The starting design is a 66-residue helical minibinder that sits against a loop and the adjoining helix of its target, a metal-binding protein from Eubacteriales (possibly one domain of it).

Target sequence: MTDLEKLKEVALACGFSHVGNLDVDTVQVRIEVRDACAVDKCHAYNKNWVCPPACGTLEECESTMRKYKMGLILQTTGELEDSFDIEGMEELQKNHSQNMHDFTDKAKELYPNSLVLGDSACRYCKDCTYPDAPCRFPNRQSPAMEAYGMVVSDVCRDNDIPYYYGPGTLTYVGCILVE

Starting binder: GRGIRILKRYVAEGNLEAAAERVRYLASVLLQLGNEQEVAQQHRELRENFSPSVAERLIRTVEEFR

Backbone model:
Amino acid sequence: MTDLEKLKEVALACGFSHVGNLDVDTVQVRIEVRDACAVDKCHAYNKNWVCPPACGTLEECESTMRKYKMGLILQTTGELEDSFDIEGMEELQKNHSQNMHDFTDKAKELYPNSLVLGDSACRYCKDCTYPDAPCRFPNRQSPAMEAYGMVVSDVCRDNDIPYYYGPGTLTYVGCILVE
Amino acid sequence: GRGIRILKRYVAEGNLEAAAERVRYLASVLLQLGNEQEVAQQHRELRENFSPSVAERLIRTVEEFR
């Protein structure tokens, strides 16, 4: 049904640095990760359609994820000028978001029932319609892997793809789950 | 690199609060990522680029987010 090799080619063409296979059975869901979202250090909790509570309870998220068998881990790796290069980190995250947006559109055309999970809060709209109006782009919603209770470094390790690519680098991670 | 240049500019201007705020923001990001090796690298870079008193002040800002 799903052609993972074709999806990998699409992902690489969108600008991801590394693409690995994801076996959903390796993923362990941790309530501690969802609880960290509720502390709201990023100030996105309860402010958009993809963060908690709008994305559902952890139990609902896990139930949804477990309907899928496999997928891809999607990584955007870049170099930082030094350990305090905040602007470089933000530029890389923006690049990763663009890669994810481009990939989501193409992947959803091929596999409409796929689930795309990102690295953080939604960045599609300048101002999210939540909660006052429906999402402008419901087919593009991509909750964070952490909202699904995933420890991203463990997901990478348990699927044989690096999370860390050496000194002076940073990697942002997303994934797609398919049937 | 760029991050150290910006910190040096704030310190040279006498604006240690702006320098501390940038270090504080970065510490919060790195702690969310769980990247302890990068914290050690931050400590080395602060000690290499600033006086001991300034470096200690900025290192404490990072450690308070640990």
């Amino acid at each position: 049904m799903t052609d993972l090799e074709k999806l990998k080619e699409v992902a690489l063409a969108c600008g991801f640095s590394h693409v690995g296979n994801l076996d959903v059975d390796t993923v362990q869901v941790r309530i501690e990760v969802r609880d960290a979202c509720a502390v709201d250090k990023c100030h996105a909790y309860n402010k958009n359609w993809v963060c908690p509570p709008a994305c559902g309870t952890l139990e609902e998220c896990e139930s949804t994820m477990r309907k899928y068998k496999m997928g891809l881990i999607l990584q955007t790796t870049g170099e930082l000028e030094d350990s305090f290069d905040i602007e470089g980190m933000e530029e890389l995250q923006k690049n990763h978001s663009q890669n994810m947006h481009d990939f989501t559109d193409k992947a959803k055309e091929l596999y409409p029932n796929s689930l795309v999970l990102g690295d953080s809060a939604c960045r599609y709209c300048k101002d999210c319609t939540y909660p006052d109006a429906p999402c402008r782009f419901p087919n593009r919603q991509s909750p964070a892997m952490e909202a699904y209770g995933m420890v991203v470094s463990d997901v990478c390790r348990d699927n044989d793809i690096p999370y860390y690519y050496g000194p002076g680098t940073l990697t942002y991670v997303g994934c797609i789950l398919v049937e | 690199g760029r991050g150290i240049r910006i910190l040096k500019r704030y310190v040279a201007e006498g604006n240690l609060e702006a320098a501390a705020e940038r270090v504080r923001y970065l510490a919060s990001v790195l702690l969310q990522l769980g990247n302890e090796q990068e914290v050690a690298q931050q400590h080395r870079e602060l000690r290499e680029n600033f006086s001991p008193s300034v470096a200690e002040r900025l290192i404490r800002t990072v450690e308070e987010f640990r």

All structures and binding changes described here are computational predictions, not experimental observations.

The binder's three helices surround the target's Phe84 with Ile4, Leu7, Val23, Leu26, Gln42 and Leu46. Its N-terminal backbone hydrogen-bonds to target Glu81 and Asp82, while its Arg2 and Arg22 form salt bridges with target Asp85 and Glu87, respectively.

## L33F

What does an aromatic ring do in place of Leu33 in the binder's second helix? L33F is predicted to strengthen binding greatly, and this design becomes the baseline. Leu33 only grazes target Tyr163 and Leu170, and Phe33 finds no lasting partner, although binder Leu30 now rests against target Leu170. These contacts do not readily explain so large a gain.

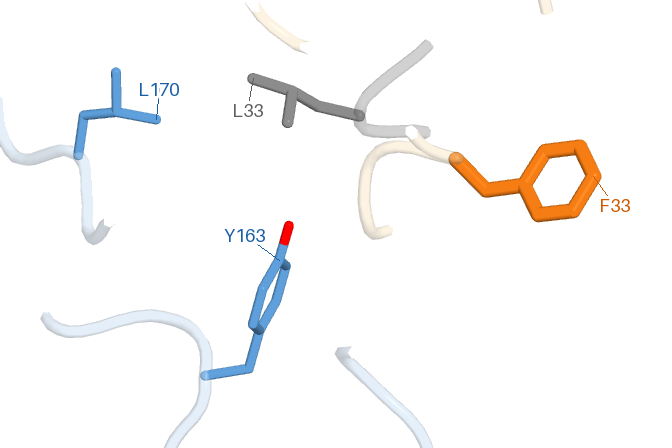
L33F is shown beside target Tyr163 and Leu170, with the old side chain gray, the new one orange and target residues blue. Here and below, any dashes link polar atoms that lie close in one sampled model; the description keeps to bonds found in a majority of the models.

## R22I

How does isoleucine compare with arginine at position 22, also in helix 2? R22I is expected to reduce affinity sharply, so Arg22 stays. The arginine hydrogen-bonds to the target's Phe84 backbone, lies against Ile86 and pairs with Glu87. Isoleucine's side chain can make neither polar contact, which may be why the design has no reliable bound arrangement.

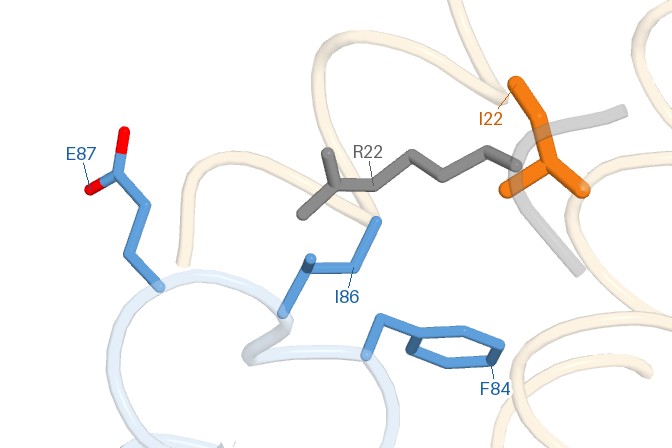
R22I is shown with target Phe84, Ile86 and Glu87.

## G3Y/E45L

What happens when helix 1 gains a tyrosine and helix 3 a leucine? G3Y/E45L is predicted to destabilize the complex severely, and neither mutation is kept. In the baseline, Gly3 makes a backbone hydrogen bond to target Asp82, while Glu45 hydrogen-bonds to target Ser83 despite Asp82's nearby negative charge. The variant cannot be placed with confidence. Crowding by tyrosine, loss of the glutamate's bonds, or both could be responsible.

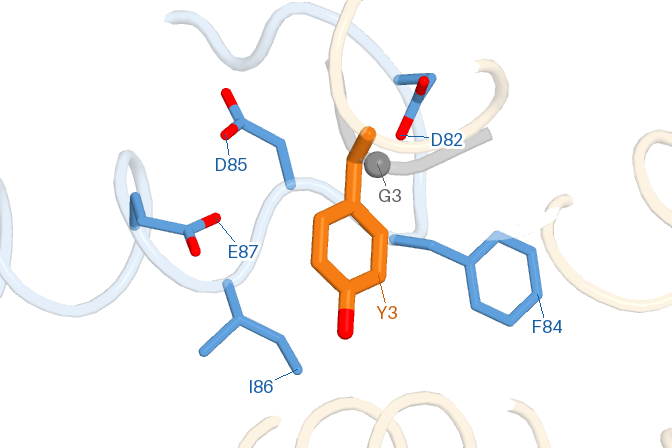
G3Y is laid onto the earlier design's pose, near target Asp82, Phe84 and Asp85.

## R2K

Does it matter which positive residue occupies position 2 in helix 1? With R2K, computed binding goes down, and the baseline stands. Lys2 retains the backbone hydrogen bond to target Glu81 but loses the one to Asp82, the salt bridge to Asp85 and the packing against Glu87. Binder Leu30 also leaves target Leu170. Arginine's broad guanidinium group probably suits this acidic patch better than a single amine.

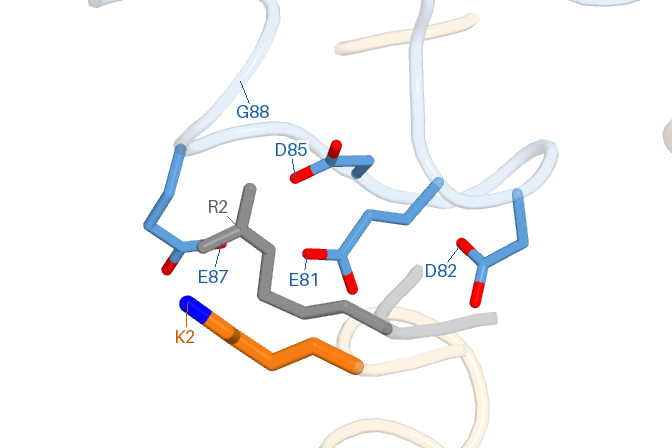
R2K is shown among target Glu81, Asp82, Asp85 and Glu87.

## R2E/E45K

What if the charges at binder positions 2 and 45 are both reversed? R2E/E45K is predicted to be very damaging and is dropped. No dependable binding geometry emerges. Glu2 would plausibly repel target Asp85, the former partner of Arg2, while Lys45 might complement target Asp82 yet forfeit the bonds to Ser83. The two effects cannot be separated.

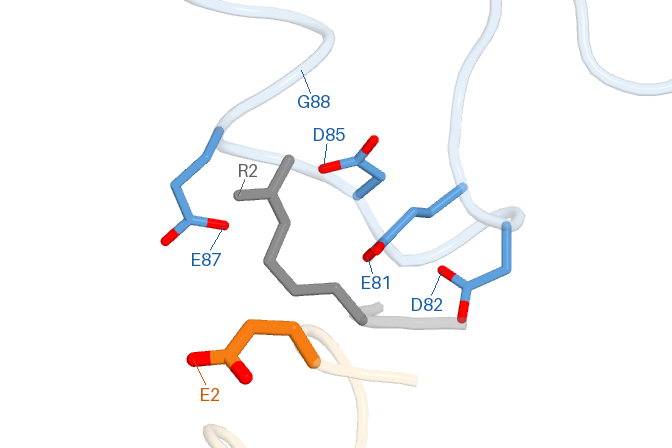
R2E is shown with target Glu81, Asp82, Asp85 and Glu87.

## I6N/R22L

How does asparagine in helix 1 fare alongside leucine in helix 2? I6N/R22L is predicted to weaken binding greatly, leaving the baseline in place. Either residue at position 6 only brushes target Glu87. Leu22 still meets target Ile86 but lacks the bonds to Glu87 and the Phe84 backbone, while binder Arg2 gains packing against target Glu81. Given R22I, losing Arg22 is the likelier cause, though I6N may contribute.

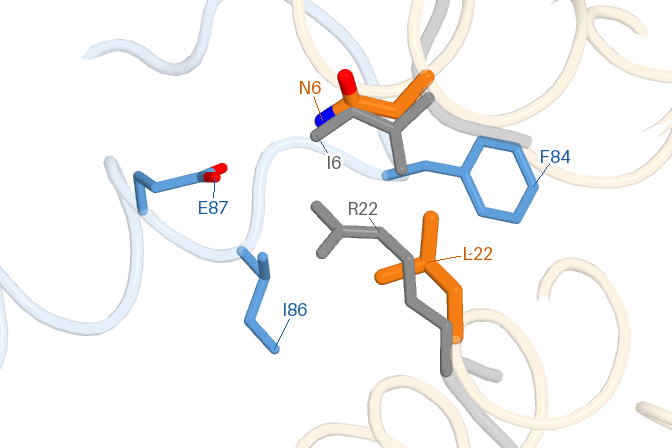
I6N/R22L is shown with target Phe84, Ile86 and Glu87.

## Q42L

What comes of making helix 3 more hydrophobic at Gln42? Q42L leaves computed binding about the same and is not adopted. Both side chains press against target Phe84, so either seems able to line its pocket. Elsewhere, binder Arg2 gains contacts with target Glu81 and Asp85, while the losses include binder Tyr25's hydrogen bond to target Glu90.

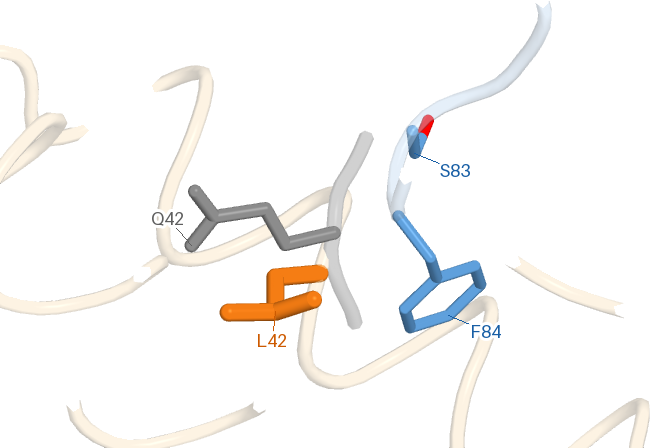
Q42L is shown beside target Ser83 and Phe84.

## E38K

How does a charge reversal at Glu38 in helix 3 play out? E38K is predicted to be tolerated, with no real gain, so Glu38 remains. Lysine leans on target Tyr164 as glutamate does, suggesting that this contact depends little on charge. Binder Leu30 parts from target Leu170 without evident cost.

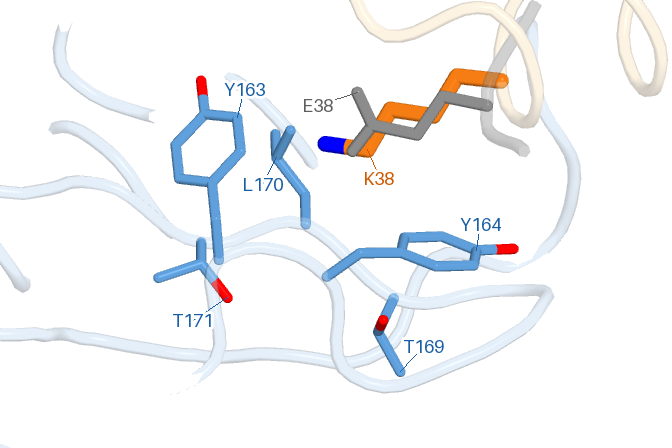
E38K is shown with target Tyr163, Tyr164 and Leu170.

## Q32R

What does arginine do in place of Gln32 in helix 2? Q32R is expected to leave affinity essentially unchanged and is not carried forward. Gln32 touches and hydrogen-bonds to target Glu146, whereas Arg32 has no consistent partner. A new salt bridge from binder Arg5 to target Glu81 may compensate, or the original contact may matter little.

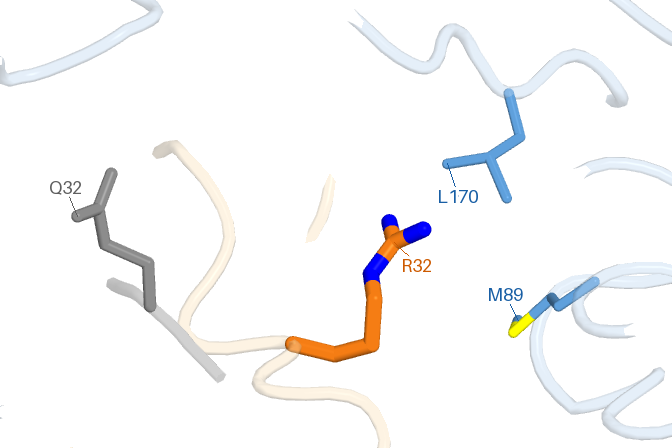
Q32R is shown near target Met89 and Leu170, with the old binder laid onto the new pose.

## L46W

What follows when Leu46 in helix 3 becomes tryptophan? L46W is predicted to destabilize the complex greatly, and leucine is retained. Leu46 helps enclose target Phe84, and with Trp46 the binder has no convincing placement. The indole is probably too bulky for a pocket that must also hold the target's ring.

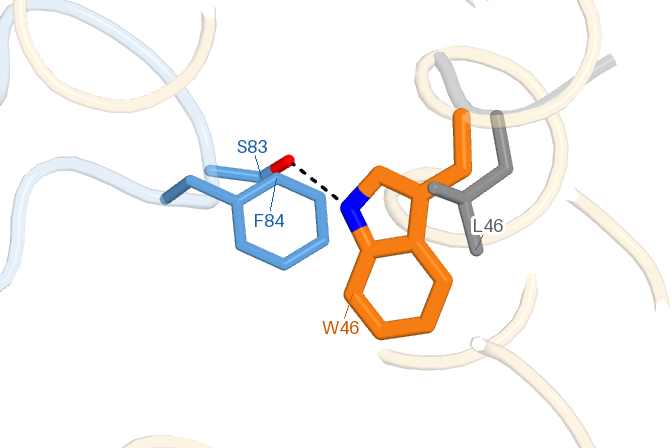
L46W is shown beside target Ser83 and Phe84.

## L26A

What is the effect of shortening Leu26 in helix 2? With L26A, computed binding goes up substantially, giving a new baseline that also carries L33F. Leu26 contacts target Phe84, Ile86 and Met89, while Ala26 reaches only Phe84. However, binder Phe33 now lies against target Asp119 and Tyr172 and makes a backbone hydrogen bond to Tyr163. The smaller residue may let the helix settle differently, outweighing lost contacts that also include binder Leu30 with target Leu170 and binder Phe65 with target Lys41.

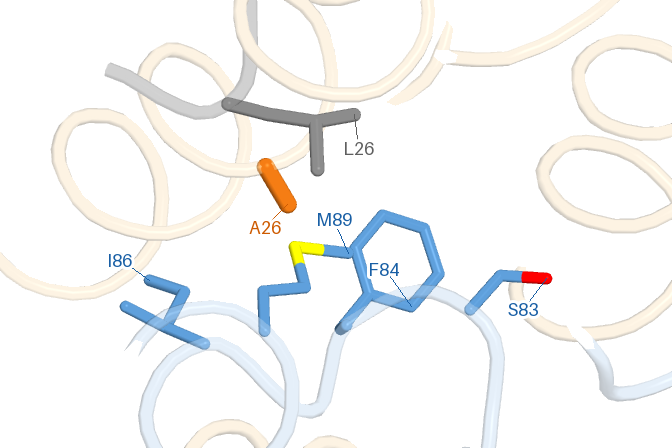
L26A is shown with target Phe84, Ile86 and Met89.

## Q41R

How does a longer, charged side chain fare at Gln41 in helix 3? Q41R is predicted to be roughly neutral, so the baseline holds. Gln41 skims target Ser83, and Arg41 extends this faint contact to Pro167 and Gly168. Binder Gln37 gains packing against target Tyr164 as binder Glu45 loses it against Ser83, perhaps an even trade.

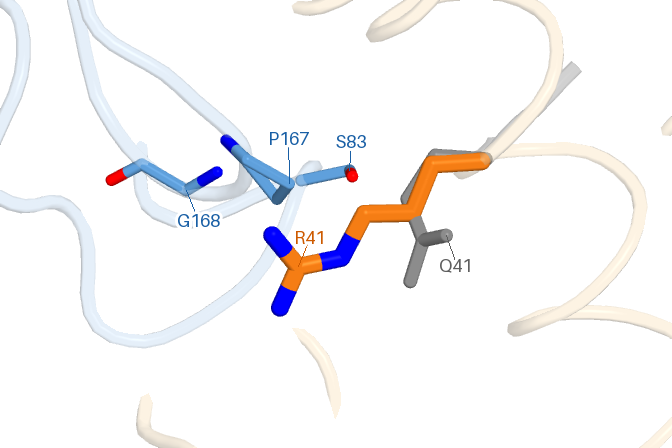
Q41R is shown with target Ser83, Pro167 and Gly168.

## N35L/Q41R

What if that arginine comes with a leucine in the loop before helix 3? N35L/Q41R is expected to enhance affinity, and both mutations join the baseline. Leu35 rests on target Tyr164, as Asn35 does, and Arg41 now settles against target Pro167. Binder Ala26 reaches target Ile86, and binder Phe33 exchanges target Asp119 for Leu170. Leucine may suit the tyrosine ring better. Since Q41R alone changes little, N35L appears to matter, either by itself or together with Arg41.

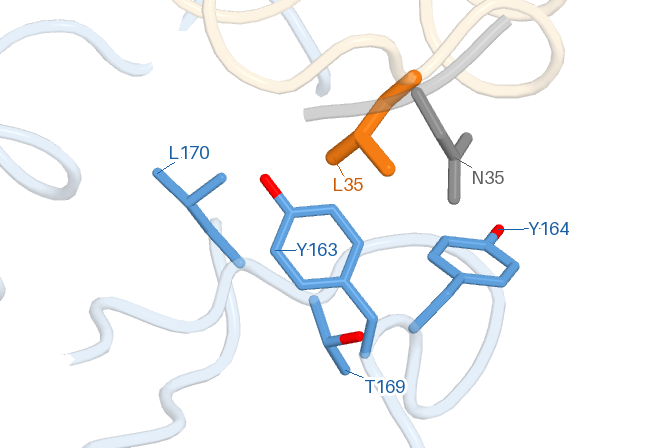
N35L is shown beside target Tyr163, Tyr164 and Leu170.

## L46W alongside Ala26

How does tryptophan at position 46 behave now that the binder carries Ala26, Leu35 and Arg41? L46W is again predicted to weaken binding greatly and is discarded. Trp46 does contact target Phe84, but binder Ile4, Val23 and Ala26 lose their packing against target Asp82, Phe84 and Ile86, respectively. The large ring seems to hold its place at its neighbors' expense.

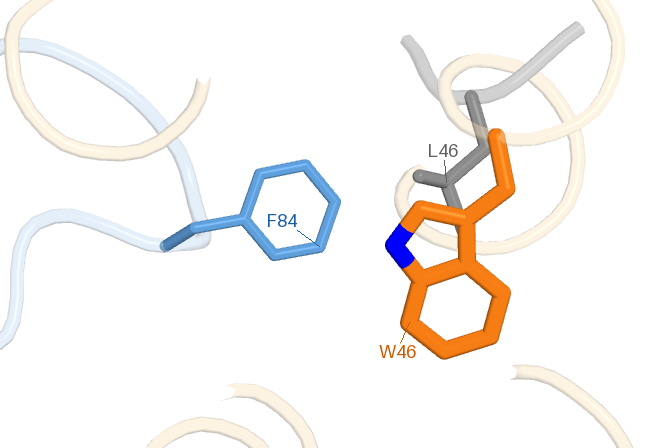
L46W is shown with target Phe84.

## G1P

What does proline change at the binder's N-terminus? G1P makes little difference to computed binding, so Gly1 stays. Glycine's backbone hydrogen bond to target Asp82 gives way to proline packing against the same residue, apparently a comparable contact.

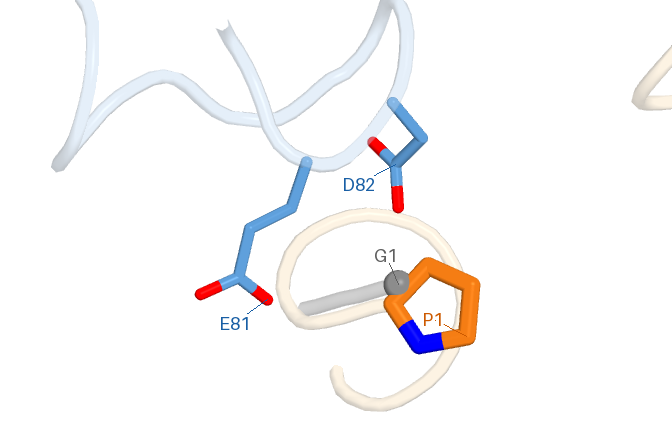
G1P is shown beside target Glu81 and Asp82.

## What the target wants

The best design overall carries L26A/L33F/N35L/Q41R and is predicted to bind far more strongly than the start.

Final binder: GRGIRILKRYVAEGNLEAAAERVRYAASVLLQFGLEQEVARQHRELRENFSPSVAERLIRTVEEFR

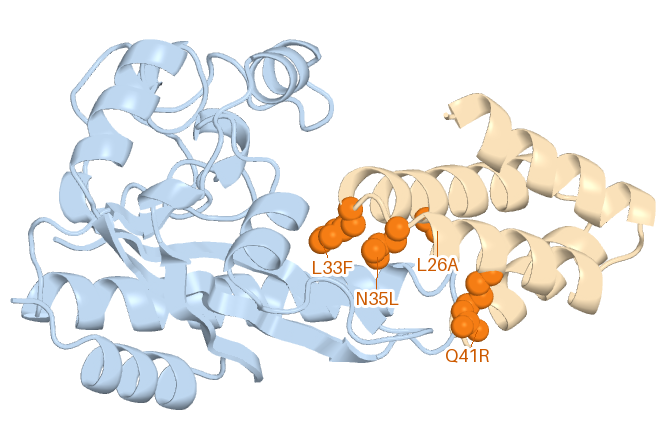
The final complex is shown with the target pale blue, the binder pale orange and the L26A/L33F/N35L/Q41R side chains as orange spheres.

The predictions favor a largely hydrophobic pocket around target Phe84, formed by binder Ile4, Leu7, Val23, Ala26, Gln42 and Leu46. Size matters here: alanine is preferred to leucine at 26, and leucine to tryptophan at 46, while 42 accepts glutamine or leucine.

Facing the target's acidic stretch, they favor arginine at binder positions 2 and 22. Gly3 and Glu45 are sensible to preserve, though neither is tested alone. At the target patch spanning Tyr163 to Tyr172, they favor an aromatic Phe33 on the binder and a hydrophobic Leu35 accompanied by Arg41. Binder positions 1, 32 and 38 tolerate the mutations tried. The changes they most clearly disfavor are replacing Arg2 or Arg22 and crowding the pocket that holds target Phe84.